Tuning a minibinder against a NO VEIN C-terminal domain

The target is a Protein NO VEIN C-terminal domain-containing protein, and the sequence used here may be just one domain of it.

Target sequence: MGKASRDKGARRERQIVGLHLEAGVHAERVPLSGAMQFRNTASTDVDVYARGRAEAPFVCEVKARVNGKGFKTLEAWLGNADALFLIRDRQQPLVVLPWERWKEIISPK

Starting binder, a helical minibinder of 71 residues: SLEELLEEIKKVYDEVAKKIAEKEDKNMGEVLDMAGANFQEAVEEAESEEELEEIFEEYLEILKAILERLQ

In silico complex, binder last:
């Protein structure tokens, strides 16, 4: 009941923030206010301070799909690997990591 | 119940805050502060007791993880 009604974007952003806080990394939701109009990537959802508070954060987008459409293909390709690289002509590669591999990379020592 | 969750939250929070102060760990202090702010926003937006219970459980898990990191 209440769980099904919580598929609002804010809840998913708080979930991602919480996972980072659990790992000991500061993260916070980014408001979609006028400050976003300055940045060409204005659709950002969460800032993750993986390099410490003195450094620029990783500017992160959060996508949640109730049915997981498209995610299953990525999951199948990734399999048991630590990383999946997506390459196409004339584009920088994308990298997809399982959460646990990301957590290991960003967690403080 | 919410009451039992709240009591455990208070207990673990006090332990975390004490450890942060003892270690003078500014970074984990900021993490703890954001966990609290994140929790408060979630509580304010909750629409049912079931949602509140989930929010309390998630916050407690975060506090326990922070405490474990401080060991």
């Amino acid at each position: 009941m209440g769980k099904a009604s919580r598929d609002k974007g804010a809840r998913r952003e708080r979930q991602i923030v919480g996972l980072h806080l659990e790992a000991g990394v500061h993260a916070e939701r980014v408001p979609l206010s006028g400050a976003m109009q300055f940045r060409n990537t204005a659709s950002t959802d969460v800032d993750v301070y993986a390099r410490g508070r003195a450094e620029a954060p990783f500017v992160c987008e959060v996508k949640a799909r109730v049915n997981g459409k498209g995610f299953k293909t990525l999951e199948a390709w990734l399999g048991n690997a630590d990383a999946l690289f997506l390459i196409r002509d004339r584009q920088q590669p994308l990298v997809v990591l399982p959460w646990e591999r990301w957590k290991e990379i960003i967690s403080p020592k | 119940s919410l009451e039992e969750l709240l009591e455990e939250i208070k207990k673990v929070y006090d332990e975390v805050a004490k450890k942060i102060a003892e270690k003078e760990d500014k970074n984990m202090g900021e993490v703890l502060d954001m966990a609290g702010a994140n929790f408060q926003e979630a509580v304010e937006e909750a629409e049912s007791e079931e949602e509140l219970e989930e929010i309390f459980e998630e916050y407690l898990e975060i506090l326990k993880a922070i405490l474990e990191r401080l060991q």

The site runs along a target helix bearing Arg11, Arg14, Gly18, Leu21 and Glu22, through a loop at Gly24 to His26, and onto a strand with Glu28 and Arg29. Target Arg53 lies in another loop. The binder faces it with helix 2 and helix 3.

Every structure and binding call here comes from prediction, and none has been measured. Each step mutates the parent, meaning the best binder so far.

Step 1. Is it favourable to put phenylalanine in place of Met34, leucine in place of Ala35, arginine in place of Glu41 and proline in place of Glu54? Met34 rests on target Leu21, His26 and Glu28, Ala35 grazes Leu21, Glu41 pairs with Arg29, and Glu54 has no steady partner.

Prediction: Very unfavourable, with no reliable pose. Charge repulsion at position 41 or a proline disrupting helix 3 could be responsible, but the mutations cannot be separated.

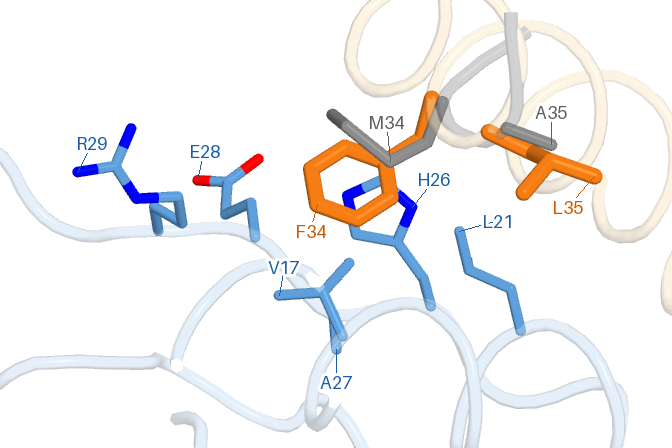
Phe34 and Leu35 overlaid on the parent's pose near target Leu21, His26 and Glu28, with old side chains gray, new ones orange and target residues blue. Throughout, dashed lines are the polar contacts of just the one model drawn; the text follows the consensus of the predictions, so the two can differ.

Step 2. Does phenylalanine in place of Leu32, a helix 2 residue with no lasting target contact, improve recognition?

Prediction: Yes, recognition improves, and this becomes the parent. Phe32 makes no steady contact either, so the interface offers no explanation. The ring may improve the binder's own packing.

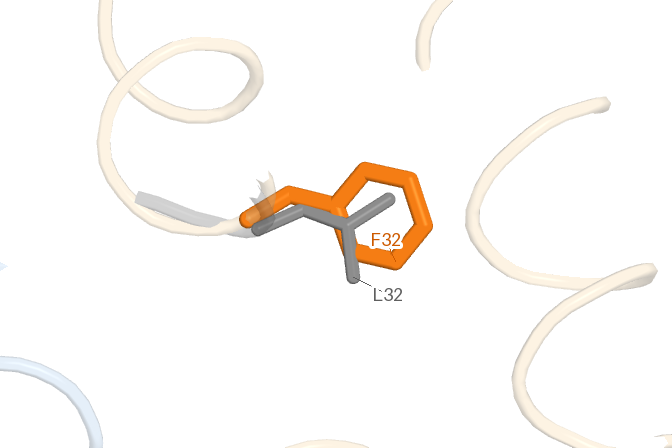
Phenylalanine in place of Leu32, with no target residue near enough to draw.

Step 3. Is affinity gained or lost with aspartate in place of Glu30, phenylalanine in place of Met34, glycine in place of Ala42 and alanine in place of Glu68? Glu30 pairs with target Arg53, Met34 covers Leu21, His26 and Glu28, Ala42 meets Arg14, and Glu68 has no regular partner.

Prediction: It gains affinity, and all four carry forward. Asp30 keeps the salt bridge and adds contact with target His26, Phe34 lies on His26 and Glu28, Gly42 only brushes Arg14, and Ala68 stays clear. Binder Asn38 gains a hydrogen bond to target Arg14. A closer fit around the histidine is plausible, though no single mutation can claim the gain.

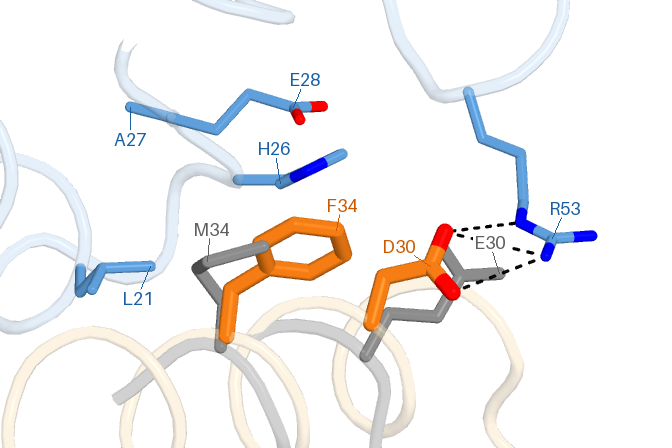
Phe34 and Asp30 with target Leu21, His26, Glu28 and Arg53.

Step 4. Is binding tighter, looser or the same with glutamate in place of Lys26, aspartate in place of Phe34, aspartate in place of Glu50 and methionine in place of Glu58? Binder Lys26 lies against target Arg53, Phe34 covers His26 and Glu28, Glu50 has no steady partner, and Glu58 pairs with Arg14.

Prediction: Much looser. Asp34 hydrogen-bonds to target His26 and the Ala27 backbone but brings its charge close to Glu28. Met58 loses the salt bridge, and Glu26 and Asp50 find no partner. Trading a ring for an acid beside another acid is one likely cost.

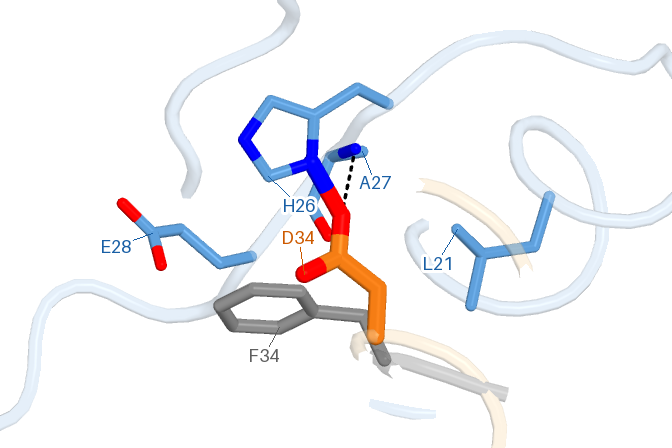
Aspartate in place of Phe34, near target Leu21, His26, Ala27 and Glu28.

Step 5. Is tyrosine in place of Glu54, which has no steady target contact from helix 3, favourable or unfavourable?

Prediction: Neither; it looks neutral, and the parent stays. Tyr54 only skims target Arg14 and Gln15, probably too lightly to matter.

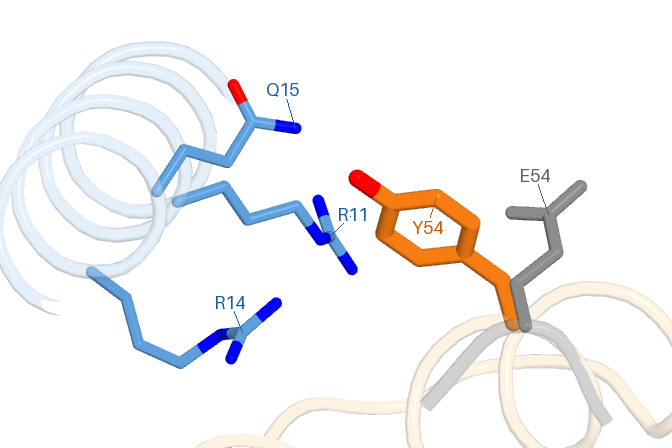
Tyrosine in place of Glu54, near target Arg11, Arg14 and Gln15.

Step 6. Does tyrosine in place of Ile66, another helix 3 residue without a steady target partner, improve recognition?

Prediction: No, recognition worsens sharply, and no dependable complex emerges. Lost contacts cannot explain this. The large polar ring may disturb packing between the binder's helices.

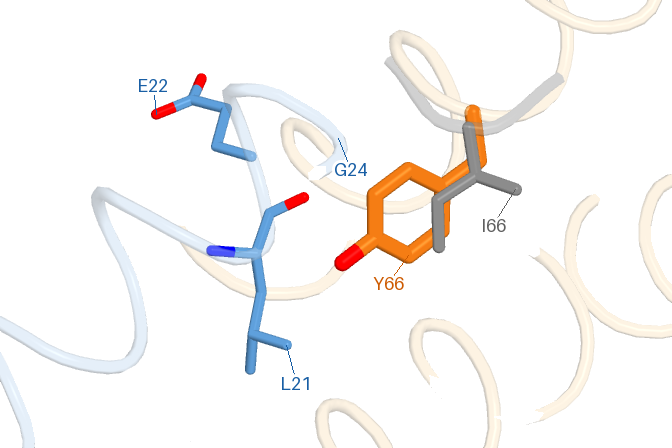
Tyr66 overlaid on the parent's pose, near target Leu21, Glu22 and Gly24.

Step 7. Does the binder gain or lose affinity with methionine in place of Glu58 and arginine in place of Glu61? Glu58 pairs with target Arg14, while Glu61 sits near the like-charged Glu22.

Prediction: Neither gain nor loss, so neither is kept. Met58 settles on target Gly18 and Leu19, and Arg61 forms a salt bridge with Glu22. Giving up one ion pair while making another may even out.

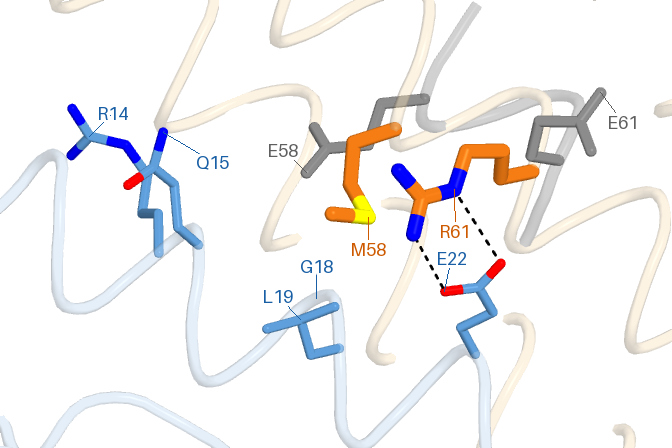
Met58 and Arg61 with target Arg14, Gly18, Leu19 and Glu22.

Step 8. Tighter, looser or the same with methionine in place of Ala65, which sits against target Glu22?

Prediction: Far looser. Met65 still meets Glu22, but binder Asn38 loses its hydrogen bond to target Arg14 and its contact with Leu21. The longer side chain may be pushing the binder out of position.

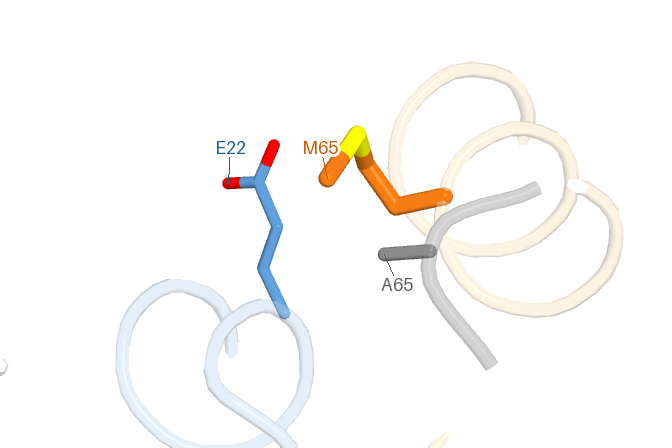
Methionine in place of Ala65, beside target Glu22.

Step 9. Is valine in place of Phe34, whose ring lies on target His26 and Glu28, favourable for binding?

Prediction: Strongly unfavourable. Val34 touches target Leu21 and His26 but no longer reaches Glu28, and binder Asp30 slips off His26. Valine is probably too short to cover this patch, and its branching near the backbone also suits a helix poorly.

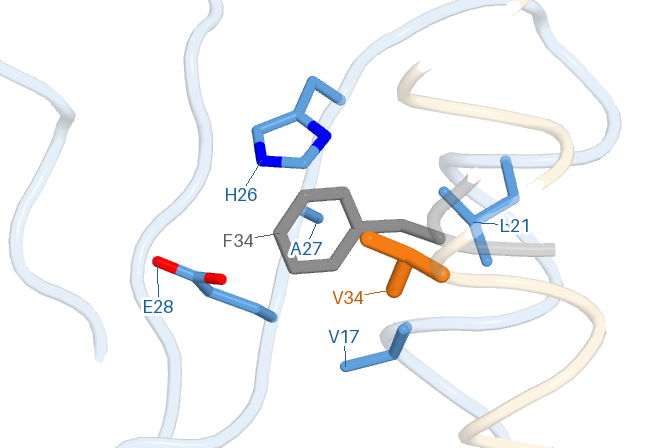
Valine in place of Phe34, near target Leu21, His26 and Glu28.

Step 10. Does recognition improve with tyrosine in place of Phe34 and methionine in place of Ala35? The phenylalanine covers target His26 and Glu28, and the alanine just reaches Leu21.

Prediction: No, it worsens greatly, leaving no trustworthy pose. Both mutations add bulk, so crowding is a reasonable guess, though either could be the cause.

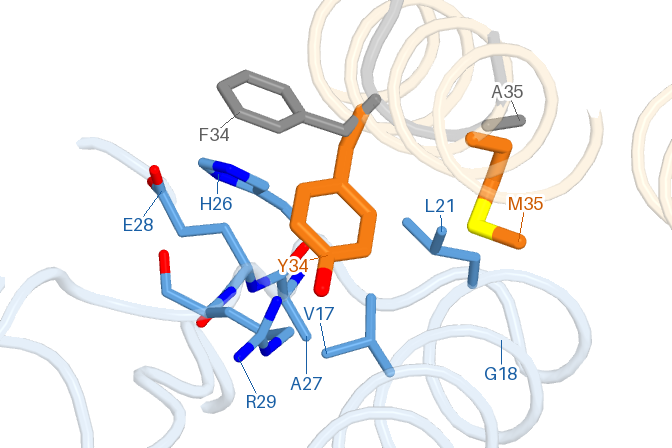
Tyr34 and Met35 overlaid on the parent's pose, near target Leu21, His26 and Glu28.

Step 11. Is affinity gained or lost with aspartate in place of Glu58 and phenylalanine in place of Ile62? Glu58 pairs with target Arg14, and Ile62 nestles against Gly18, Leu21 and Glu22.

Prediction: It loses a great deal, and the binder has no convincing placement. Step 7 tolerates losing the Glu58 salt bridge, which casts suspicion on Phe62. The shallow surface over target Gly18 may not fit a ring.

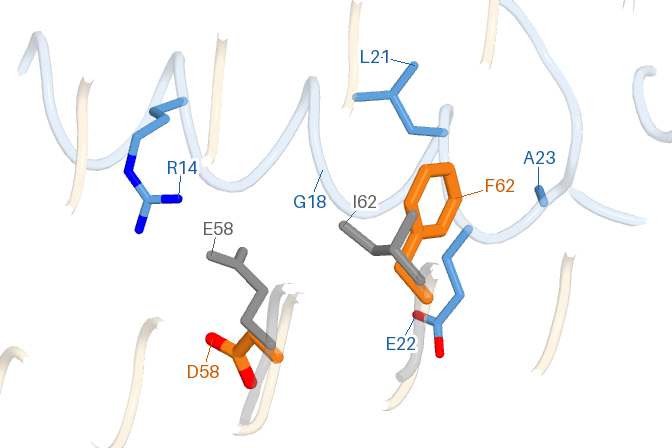
Phe62 and Asp58 overlaid on the parent's pose, near target Arg14, Gly18, Leu21 and Glu22.

Step 12. What is the verdict on arginine in place of Lys26, glutamate in place of Asn38, proline in place of Ile55 and glutamine in place of Arg69? Binder Lys26 touches target Arg53, Asn38 hydrogen-bonds to Arg14 and meets Leu21, Ile55 grazes Arg14, and Arg69 hydrogen-bonds to the Ala23 backbone.

Prediction: Much looser, without a credible pose. Proline may break helix 3, and two hydrogen-bonding residues change at once, so the blame cannot be assigned.

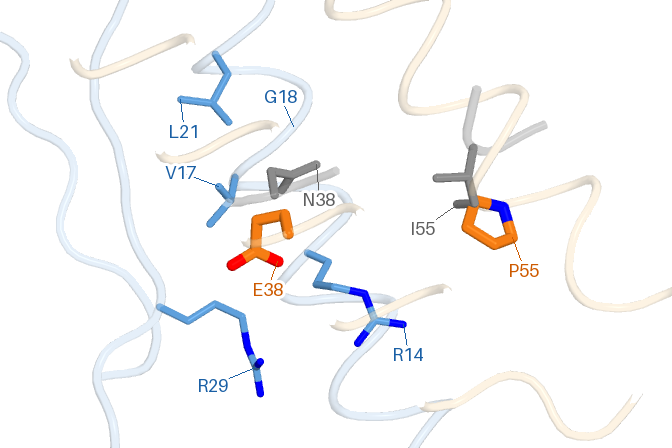
Glu38 and Pro55 with target Arg14, Val17, Leu21 and Arg29.

Step 13. Is it favourable to put asparagine in place of Lys26, leucine in place of Phe34, glycine in place of Ala35 and tyrosine in place of Glu41? Binder Lys26 meets target Arg53, Phe34 covers His26 and Glu28, Ala35 brushes Leu21, and Glu41 touches Arg14 and pairs with Arg29.

Prediction: Unfavourable. Leu34 spans target Leu21, His26 and Glu28, but Asn26, Gly35 and Tyr41 make only glancing contacts. The missing salt bridge to target Arg29 and a helix loosened by glycine are both possible costs.

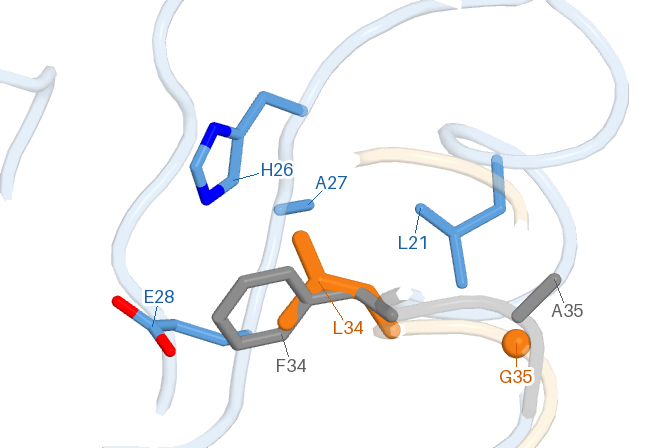
Leu34 and Gly35 with target Leu21, His26, Ala27 and Glu28.

Step 14. Does recognition improve with leucine in place of Val31 and arginine in place of Glu61? Val31 touches target Leu21 and the loop from Gly24 to His26, and Glu61 lies near the like-charged Glu22.

Prediction: Yes, it improves, and both mutations enter the parent. Leu31 rests on target Gly24 and His26, with a backbone hydrogen bond to the histidine, while Arg61 pairs with Glu22. Binder Asp30 now hydrogen-bonds to target His26 too, and Phe34 also reaches Ala27 and Arg53. Better seating on the loop and relief of charge repulsion may both contribute.

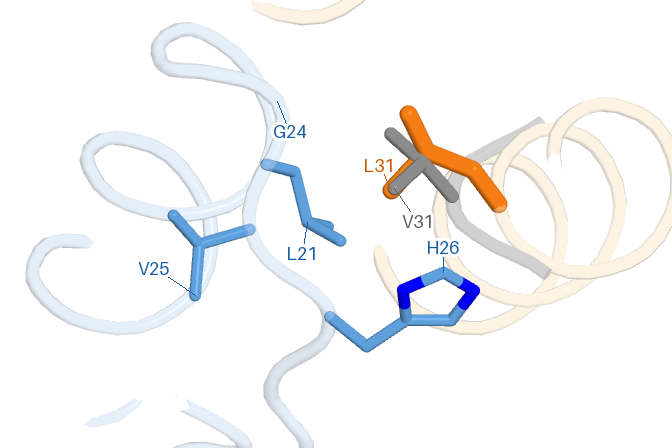
Leucine in place of Val31, near target Leu21, Gly24, Val25 and His26.

Step 15. Is affinity gained or lost with tyrosine in place of Phe34 and aspartate in place of Gly42? The ring touches target His26, Ala27, Glu28 and Arg53, and the glycine barely reaches Arg14.

Prediction: It loses affinity. Asp42 forms salt bridges with target Arg11 and Arg14, but Tyr34 retains only His26 and Glu28, and binder Asp30 and Leu31 lose their hydrogen bonds to His26. Either mutation might shift helix 2, and the new ion pairs apparently do not compensate.

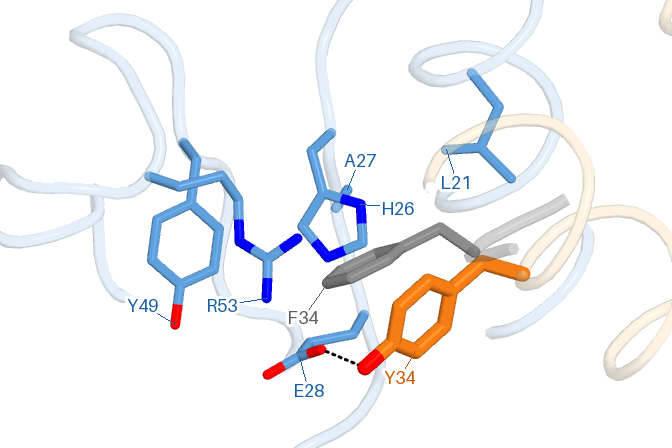
Tyrosine in place of Phe34, near target His26, Ala27, Glu28 and Arg53.

Step 16. Tighter, looser or the same with valine in place of Ile62, which lies against target Gly18, Leu21 and Glu22?

Prediction: About the same, and Ile62 stays. Val62 touches the same residues, suggesting that a slightly smaller aliphatic side chain is enough here.

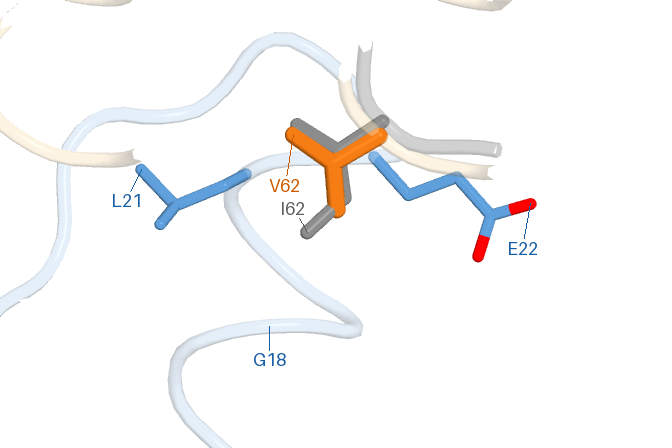
Valine in place of Ile62, with target Gly18, Leu21 and Glu22.

Step 17. Is methionine in place of Leu31 favourable or unfavourable? The leucine sits on target Gly24 and His26, and makes a backbone hydrogen bond to His26.

Prediction: Very unfavourable. Met31 touches the same residues without that hydrogen bond, and binder Asp30 loses its hold on target His26 and Arg53. A branched side chain may seat this end of the helix better than a long, flexible one.

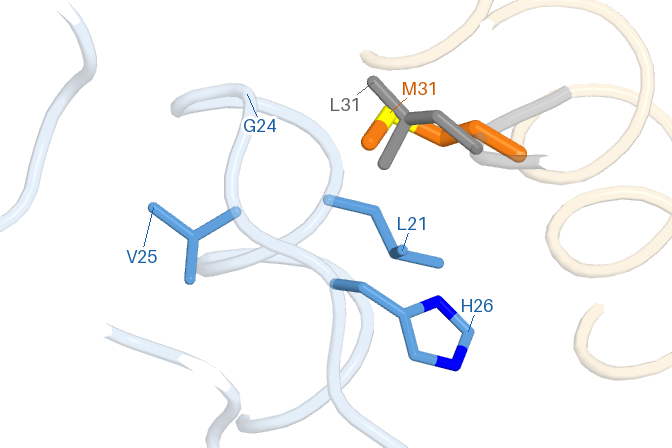
Methionine in place of Leu31, near target Leu21, Gly24, Val25 and His26.

Step 18. Does recognition improve with glutamate in place of Asp30 and leucine in place of Phe34? Asp30 hydrogen-bonds to target His26 and pairs with Arg53, while Phe34 touches His26, Ala27, Glu28 and Arg53.

Prediction: No; recognition is essentially unaffected, and the parent stands. Glu30 keeps only the salt bridge, and Leu34 covers target Leu21, His26 and Glu28. Neither the ring nor the aspartate's hydrogen bond appears essential, at least when they are replaced together.

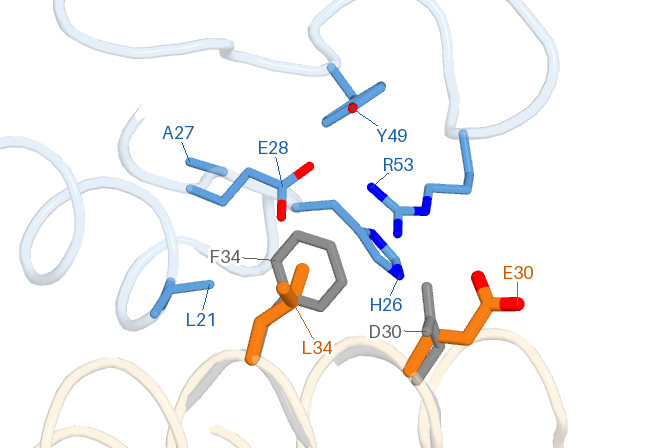
Leu34 and Glu30 with target Leu21, His26, Glu28 and Arg53.

The best design comes from step 14. It carries Asp30, Leu31, Phe32, Phe34, Gly42, Arg61 and Ala68, and is predicted to bind far better than the start, with a confidently modelled interface.

Final binder: SLEELLEEIKKVYDEVAKKIAEKEDKNMGDLFDFAGANFQEGVEEAESEEELEEIFEEYLRILKAILARLQ

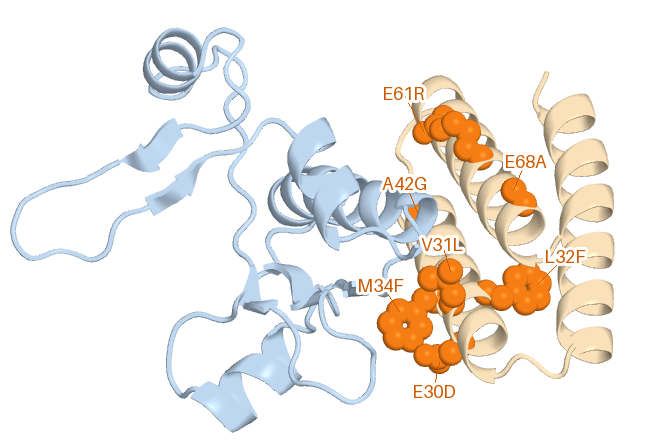
The final complex, with the target pale blue, the binder pale orange and side chains that differ from the start as orange spheres.

The predictions favour a close fit of helix 2 around target His26. That means an acid at binder position 30 to pair with target Arg53, leucine rather than methionine at 31, and a sizeable nonpolar side chain at 34 that reaches target Glu28, either phenylalanine or, alongside Glu30, leucine. Valine at 34 does badly, and every variant with aspartate or tyrosine there falls behind, though always with other mutations present. Phe32 helps without a steady target contact.

Against the target helix, the models prefer compact side chains: isoleucine or valine at binder position 62 and alanine at 65. Binder Asn38 rests on target Val17 and Leu21. Around these, binder Glu41, Glu45, Glu51 and Glu54 pair with target Arg11, Arg14 and Arg29, binder Arg61 pairs with target Glu22, and binder Arg69 hydrogen-bonds to the backbone at the helix's end. Extra salt bridges do not guarantee a predicted gain. Avoid methionine at 65 and tyrosine at 66, and be wary of bulk at 35 or 62 and of prolines in helix 3.